A binder for this site has to cover exposed leucines while accommodating the charged side chains around them and the backbone groups of nearby loops, which lose their hydrogen bonds to water when buried. The target is a KOW domain-containing protein from Streptomyces, and the starting binder is a helical miniprotein of 86 residues. All structures and changes in binding described here are computed, and none is measured.

Target sequence: MVGLITAGAVDAHLPLLTRTIQQRHRQVREKDAQRAMAAVPLGARVRINRTAVPQYLRGTTGTVTGFTGRKVEILLDRSHGRCGSCLVRVGPLSVDVLDPG

Starting binder: MSKREVKQEFKHVGRIMKRKKKQMKQPGANYDNIIRVLRRLLRHEREFYKDLKKDKNSKPKDIKKAKKQIKEIRRLIKEAKRKRNN

This is the structural model for those sequences.
């Protein structure tokens, strides 16, 4: 089937198809983020997962202290030895809940 | 701890305290969640206070400020517990 998609009539529609697919991906990501945000209660114990940017946050644990915009605010445990960046913001998809409450 | 790191810790703790104090004044506040956050903040600030006391370069003003913040966090927890029971 993939080979048949290279016909010239399909090529003429590629820009519109590309924009439509990109818009659908954004809508799906927004819904996933909204669902993930609702699943992270205030005061929850969390771990920052492998999707987080920057890399030094990955695997660290902390407590959800609030929400700002589309991000989760987390107070990192001082046991990680990074006291200069103890309050961080990450997307809700980068947070795994350890103990909701 | 560097001077910059100490300033940033006070800024972060102060921001969390201010937000929880504001949330406690809003109708429908979830006091259990606020108390959970404040207890974790208290643990964090007690550890910060201990680190300041161990560091020979710490300013007495910063050690005193951290102690004051511990007292204020405890007061906020007591206030949140009282409001939860009302």
């Amino acid at each position: 089937m993939v080979g048949l998609i290279t016909a010239g009539a399909v090529d003429a529609h590629l820009p519109l198809l590309t924009r439509t697919i990109q818009q659908r991906h954004r809508q799906v990501r927004e819904k996933d983020a909204q669902r993930a945000m609702a699943a992270v209660p205030l005061g929850a114990r969390v771990r920052i997962n492998r999707t987080a940017v920057p890399q030094y946050l990955r695997g660290t644990t902390g407590t959800v202290t609030g929400f700002t915009g589309r991000k989760v605010e987390i107070l990192l445990d001082r046991s990680h030895g990074r006291c200069g960046s103890c309050l961080v913001r990450v997307g809700p998809l980068s947070v795994d809940v350890l103990d909701p409450g | 701890m560097s001077k910059r790191e100490v300033k940033q810790e006070f800024k972060h703790v102060g921001r969390i305290m201010k937000r929880k104090k504001k949330q406690m004044k809003q109708p429908g506040a979830n006091y259990d969640n606020i108390i959970r956050v404040l207890r974790r903040l208290l643990r964090h600030e007690r550890e910060f206070y201990k680190d300041l006391k161990k560091d020979k370069n710490s300013k007495p003003k910063d050690i005193k400020k951290a102690k004051k913040q511990i007292k204020e966090i405890r007061r906020l927890i007591k206030e949140a517990k009282r409001k939860r029971n009302n």

Each step edits the best design so far, initially the starting binder. Edited residues always belong to the binder, and target residues are marked as such.

Step 1. Glu9 forms a salt bridge with target Arg78 and touches target Cys86, while His44 lies against target Leu75, Arg78 and Cys86. What do Glu9→Lys and His44→Lys do?

Result: Predicted affinity decreases sharply, and the edits are dropped. The binder can no longer be placed reliably. Putting two positive charges near target Arg78, while removing an acidic partner, probably creates repulsion.

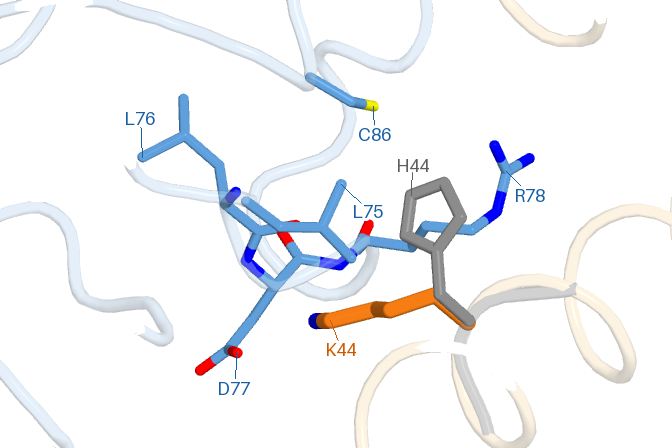
His44→Lys laid onto the earlier pose, with the old side chain gray, the new one orange, and target Leu75, Arg78 and Cys86 blue. Only one of the repeated predictions is pictured each time, with dashes for its possible hydrogen bonds; the description keeps to bonds found in a majority of the models.

Step 2. Gly14 has no lasting contact with the target, and Asn33 rests against target Leu42. How do Gly14→Ala and Asn33→Ala fare?

Result: The variant scores above the starting binder, and both edits are kept. Ala33 still meets target Leu42. A methyl group may suit that leucine better than an amide does, and either alanine could stabilize its helix.

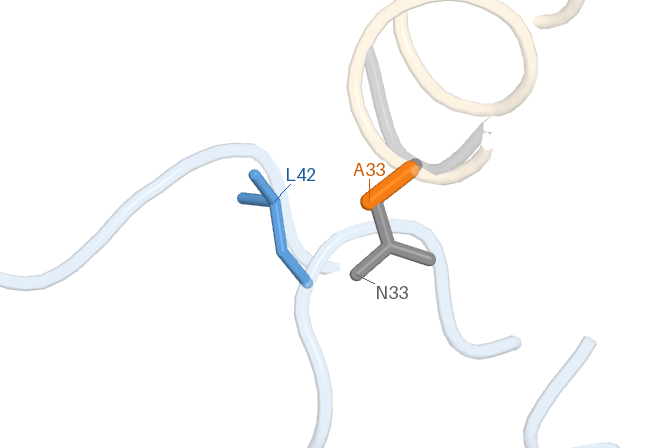
Asn33→Ala beside target Leu42.

Step 3. Glu5 touches target Gly84, whereas Tyr49 has no regular target partner. What follows from Glu5→Ala and Tyr49→Leu?

Result: Predicted affinity is essentially unchanged, so neither edit is adopted. Ala5 only grazes target Gly84, suggesting that the glutamate's contact is worth little.

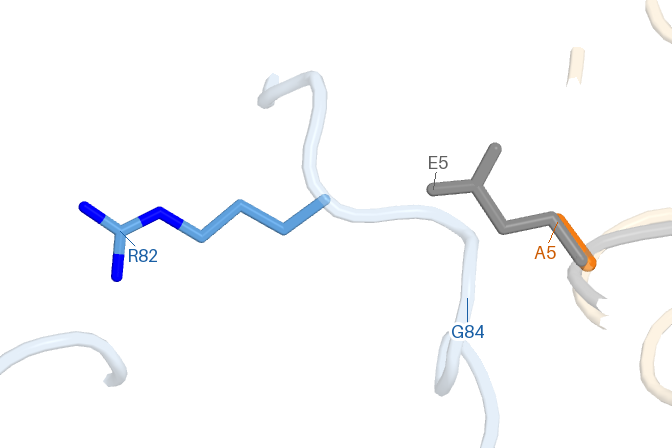
Glu5→Ala near target Arg82 and Gly84.

Step 4. Lys20 hydrogen-bonds to the backbone of target Thr65, and Phe48 leans on target Arg78. What is the effect of Lys20→Gln and Phe48→Leu?

Result: The variant scores about level with the best design so far and is set aside. Both contacts survive, so another hydrogen-bond donor and another nonpolar side chain seem able to do the same jobs.

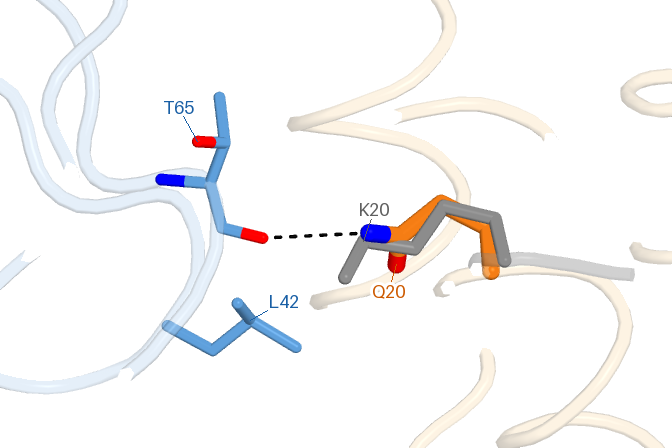
Lys20→Gln with target Leu42 and Thr65.

Step 5. Glu5 touches target Gly84, Glu9 pairs with target Arg78, His12 meets target Ser85 and Leu87, and His44 contacts target Leu75, Arg78 and Cys86. What happens with Glu5→Ala, Glu9→Thr, His12→Asp and His44→Asn?

Result: Predicted affinity increases, and all four edits are carried forward. Thr9 hydrogen-bonds to the backbone of target Gly84, and Asn44 to that of target Leu76 and Arg78. Asp12 stays against target Leu87, and binder Leu41 now reaches target Leu75. The backbone bonds plausibly outweigh the lost salt bridge, though no single edit can be credited.

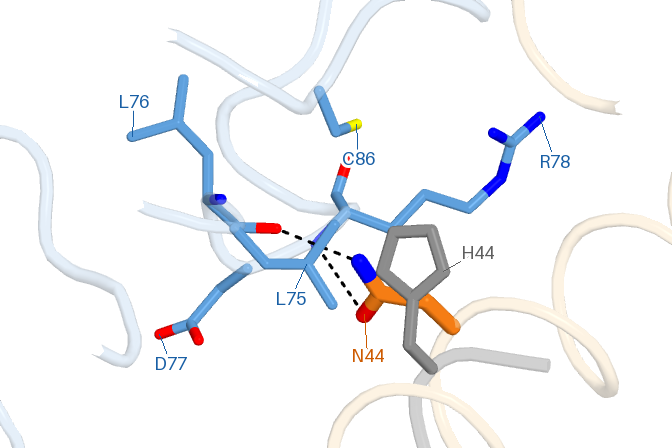
His44→Asn among target Leu75, Leu76, Arg78 and Cys86.

Step 6. Asp12 touches target Leu87, Arg15 pairs with target Glu73 near target Arg89, and Arg36 lies against target Gly101. How do Asp12→Ile, Arg15→Thr and Arg36→Ser change the prediction?

Result: This is expected to be a much weaker binder and is discarded. Ile12 spreads over target Ser85 to Leu87, and Ser36 bonds to the backbone of target Gly43, but Thr15 leaves the interface. Losing the salt bridge, or covering polar loop groups with a nonpolar side chain, may be the cost.

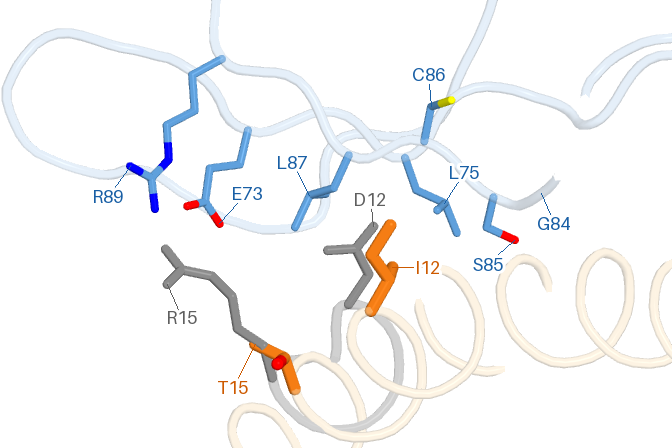
Asp12→Ile and Arg15→Thr with target Glu73, Ser85, Leu87 and Arg89.

Step 7. Val13 and Asp32 make no persistent target contact, while Glu47 lies along target Arg78. What comes of Val13→Ser, Asp32→Ser and Glu47→Ala?

Result: Predicted binding holds steady, and the edits are not retained. Ala47 still touches target Arg78, so the negative charge at this position appears dispensable.

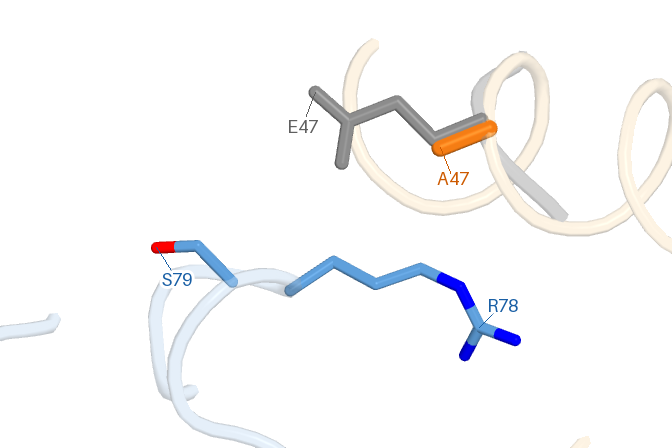
Glu47→Ala beside target Arg78 and Ser79.

Step 8. Thr9 bonds to the backbone of target Gly84, Arg36 meets target Gly101, and Phe48 meets target Arg78. What do Thr9→Ala, Arg36→Asn and Phe48→Met bring?

Result: Together they are expected to hurt, and they are dropped. Met48 preserves its contact, but Ala9 has no hydroxyl to bond with, and Asn36 merely brushes target Gly43. The two shortened side chains are the likelier causes.

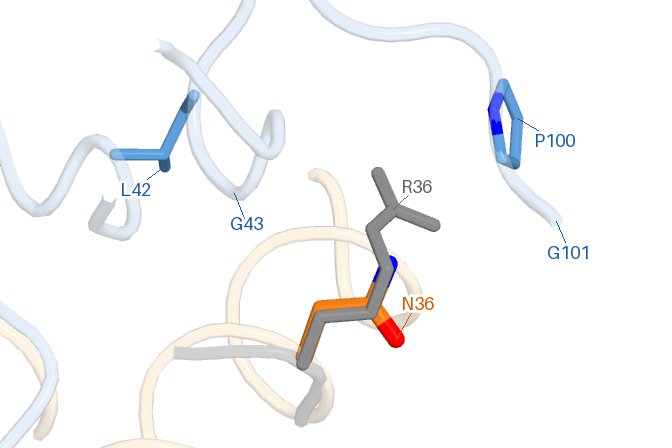
Arg36→Asn near target Leu42, Gly43 and Gly101.

Step 9. Gln8 touches target Ser85, Arg15 pairs with target Glu73, and Val37 sits against target Leu42 and Thr65. How does a variant with Gln8→His, Arg15→Thr and Val37→Met compare?

Result: It scores far below the best design so far, which stands. His8 and Thr15 scarcely reach the target, and Met37 trades target Leu42 for Leu75. As in step 6, a large decline accompanies Arg15→Thr, which points to the salt bridge without isolating it.

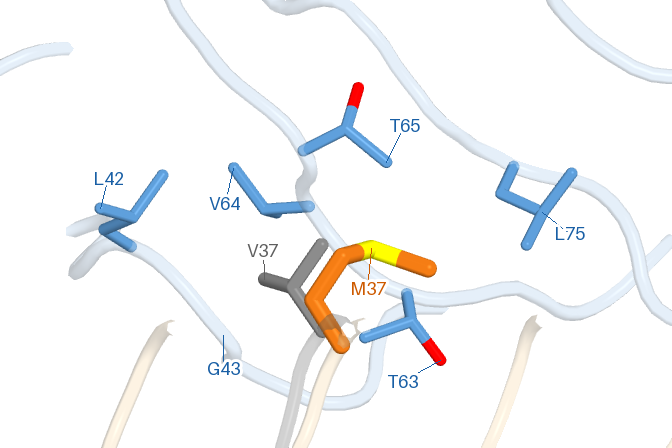
Val37→Met with target Leu42, Thr65 and Leu75.

Step 10. Asp12 and Ile16 contact target Leu87, Arg36 touches target Gly101, and Arg40 lies against target Thr63 and the like-charged target Arg45. What about Asp12→Thr, Ile16→Trp, Arg36→Gly and Arg40→Gln?

Result: Predicted affinity decreases greatly, and the set is rejected. No dependable bound arrangement emerges, so contacts cannot explain the loss. Tryptophan might crowd the interface, and glycine might loosen the second helix.

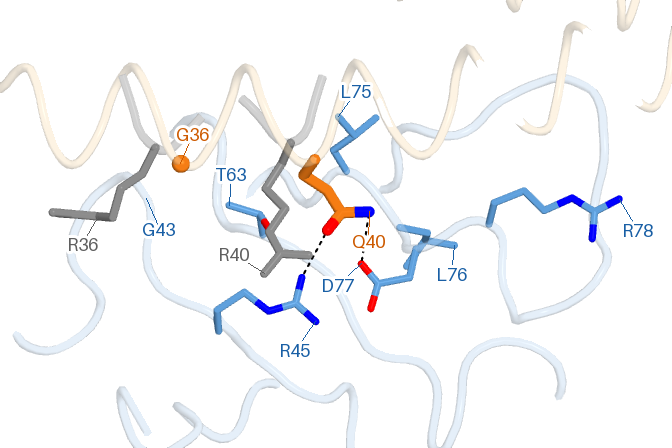
Arg40→Gln and Arg36→Gly with target Gly43, Arg45 and Thr63.

Step 11. Gln23 grazes target Leu42, Arg40 meets target Arg45 and Thr63, and Glu47 meets target Arg78. Where do Gln23→Arg, Arg40→Asn and Glu47→Pro lead?

Result: The variant is expected to be a weaker binder and is not kept. Asn40 hydrogen-bonds to target Thr63, but Pro47 hardly reaches target Arg78, and binder Asp51 loses its salt bridge to that arginine. Proline, which lacks a backbone NH, may distort this stretch of helix.

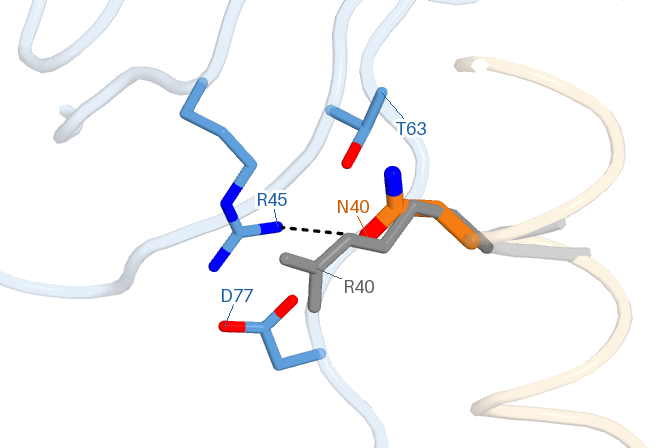
Arg40→Asn near target Arg45, Thr63 and Asp77.

Step 12. Ile16 touches target Leu87, Arg19 pairs with target Glu73, Ala33 meets target Leu42, and Phe48 meets target Arg78. What is predicted for Ile16→Val, Arg19→Met, Ala33→Gly and Phe48→Met?

Result: Predicted affinity decreases, so the edits are abandoned. Val16 and Met48 hold their partners, but the salt bridge from position 19 disappears and Gly33 only skims the target. Binder Leu41 and Asn44 also lose touch with target Leu75. Several of these losses probably add up.

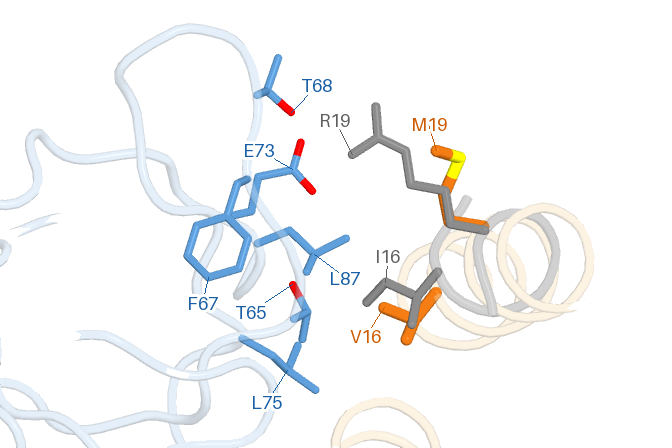
Ile16→Val and Arg19→Met with target Glu73, Leu75 and Leu87.

Step 13. Arg40 contacts target Arg45 and Thr63, Glu47 contacts target Arg78, and Lys53 and Asn85 have no stable target partners. How do Arg40→Ala, Glu47→Gly, Lys53→Leu and Asn85→Ala fare?

Result: They are expected to make little difference, and the best design so far stays. Ala40 touches target Thr63 and avoids the like charge, but binder Thr9 and Asn44 lose their bonds to the target backbone. Relief from repulsion may be cancelled by those losses.

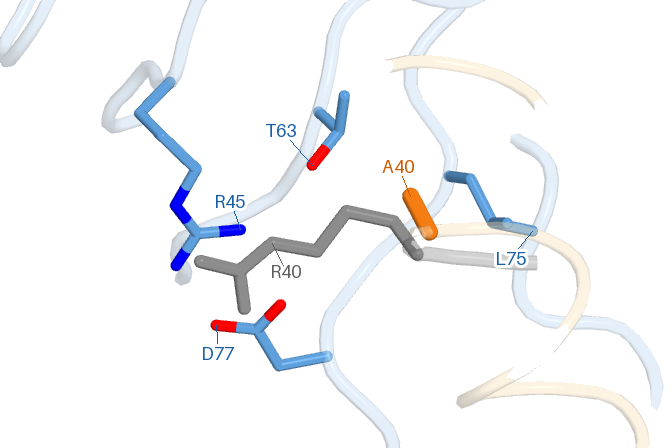
Arg40→Ala with target Arg45, Thr63 and Leu75.

Step 14. Thr9 bonds to the backbone of target Gly84, Ala33 rests on target Leu42, and Arg40 adjoins target Arg45 and Thr63. What happens with Thr9→Gln, Ala33→Ile and Arg40→Asp?

Result: The variant scores below the best design so far and is dropped. Gln9 bonds to target Ser79 instead, and Asp40 bonds to target Thr63 without forming a salt bridge to target Arg45. Ile33 retains target Leu42 while binder Val37 loses it, perhaps because the added bulk shifts the helix.

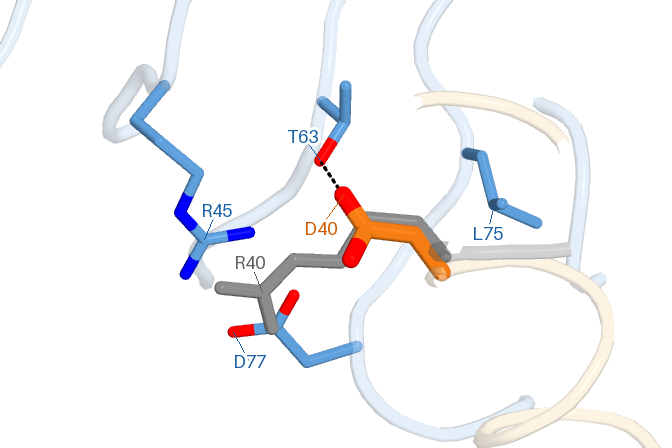
Arg40→Asp near target Arg45, Thr63 and Asp77.

Step 15. Lys20 bonds to the backbone of target Thr65, Ala33 touches target Leu42, Arg40 meets target Arg45 and Thr63, and Leu41 meets target Leu75. What do Lys20→Leu, Ala33→Thr, Arg40→His and Leu41→Trp do?

Result: They are expected to hurt badly, and none is kept. His40 bonds to target Thr63 and Trp41 stays on target Leu75, but Leu20 cannot replace the lysine's hydrogen bond. Binder Arg36, Val37 and Phe48 all lose contacts, suggesting that the new rings disturb the seating of the second helix.

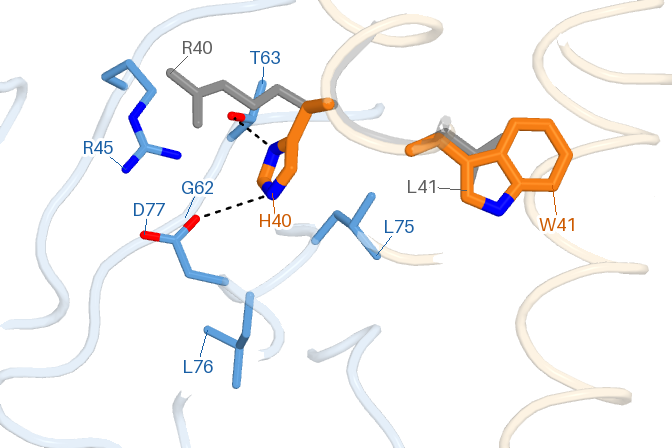
Arg40→His and Leu41→Trp with target Gly62, Thr63 and Leu75.

Step 16. Asp12 touches target Leu87, Arg40 lies against target Arg45 and Thr63, and Asp51 pairs with target Arg78. What follows from Asp12→Glu, Arg40→Ala and Asp51→Glu?

Result: This is expected to be a stronger binder and becomes the best design so far. Glu12 hydrogen-bonds to target Ser85 and the backbone of target Cys86 and Leu87. Ala40 rests on target Thr63, and Glu51 keeps the salt bridge. The extra methylene at position 12 probably improves its reach into the loop, and removing repulsion at position 40 may also contribute.

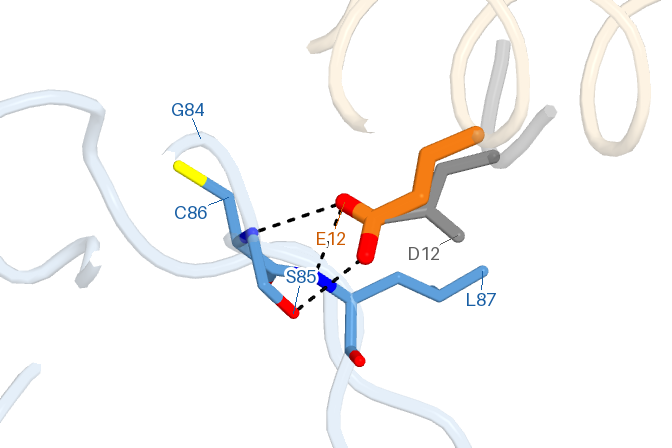
Asp12→Glu beside target Gly84, Ser85, Cys86 and Leu87.

Step 17. Arg36 bonds to the backbone of target Leu42 and touches target Gly43 and Gly101, Leu41 meets target Leu75, and Glu51 pairs with target Arg78. What is the effect of Arg36→Gln, Leu41→Phe and Glu51→Gly?

Result: Predicted affinity decreases steeply, and the edits are discarded. Phe41 reaches target Thr65 as well as Leu75, but Gln36 makes only glancing contact and Gly51 gives up the salt bridge. The lost polar interactions likely outweigh any added packing.

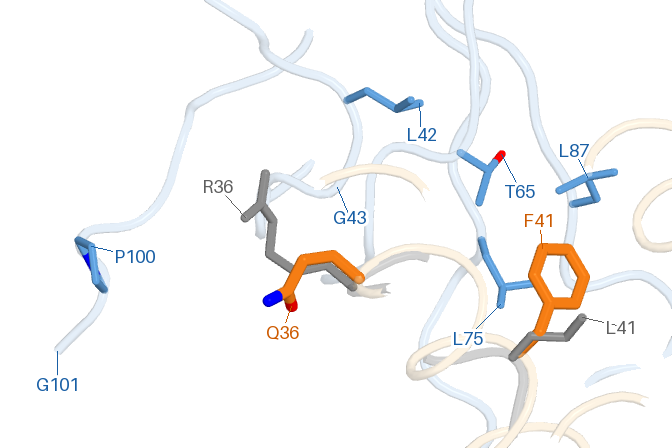
Arg36→Gln and Leu41→Phe with target Leu42, Gly43, Thr65 and Leu75.

The best design overall comes from step 16 and carries the edits of steps 2, 5 and 16. It scores far above the starting binder, and its interface is predicted with confidence.

Final binder: MSKRAVKQTFKEVARIMKRKKKQMKQPGANYDAIIRVLRALLRNEREFYKELKKDKNSKPKDIKKAKKQIKEIRRLIKEAKRKRNN

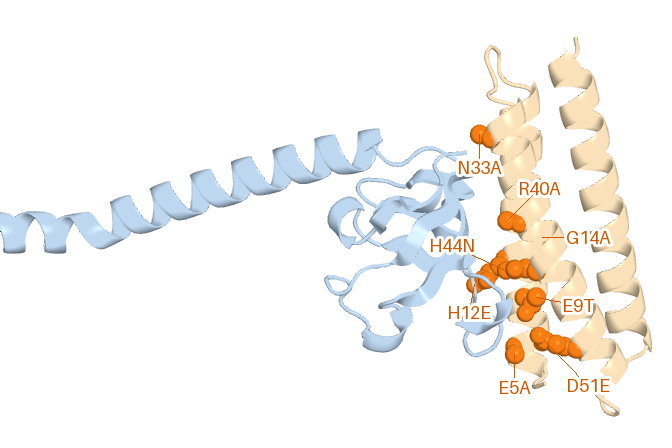
The final complex, with the target pale blue, the binder pale orange and side chains that differ from the start as orange spheres.

Because edits always come in groups, the preferences of individual positions are inferences. The predictions favor polar side chains that can reach the target's backbone: binder Thr9 at target Gly84, binder Glu12 at target Cys86 and Leu87, and binder Asn44 at target Leu76 and Arg78. Lysine or glutamine serves at binder position 20, facing target Thr65. The long side chain of binder Arg36 is also favored, since every variant replacing it scores lower.

Over target Leu42, Thr63, Thr65, Leu75 and Leu87, the predictions favor small or medium nonpolar side chains, namely binder Ile16, Ala33, Val37, Ala40 and Leu41. Around that patch they favor complementary charges, with binder Arg15 and Arg19 facing target Glu73 and an acid at binder position 51 facing target Arg78.

The predictions argue against adding lysines near target Arg78, placing aromatic rings at binder positions 16 or 41, putting proline in the second helix, and giving up the salt bridges from binder positions 15, 19 and 51.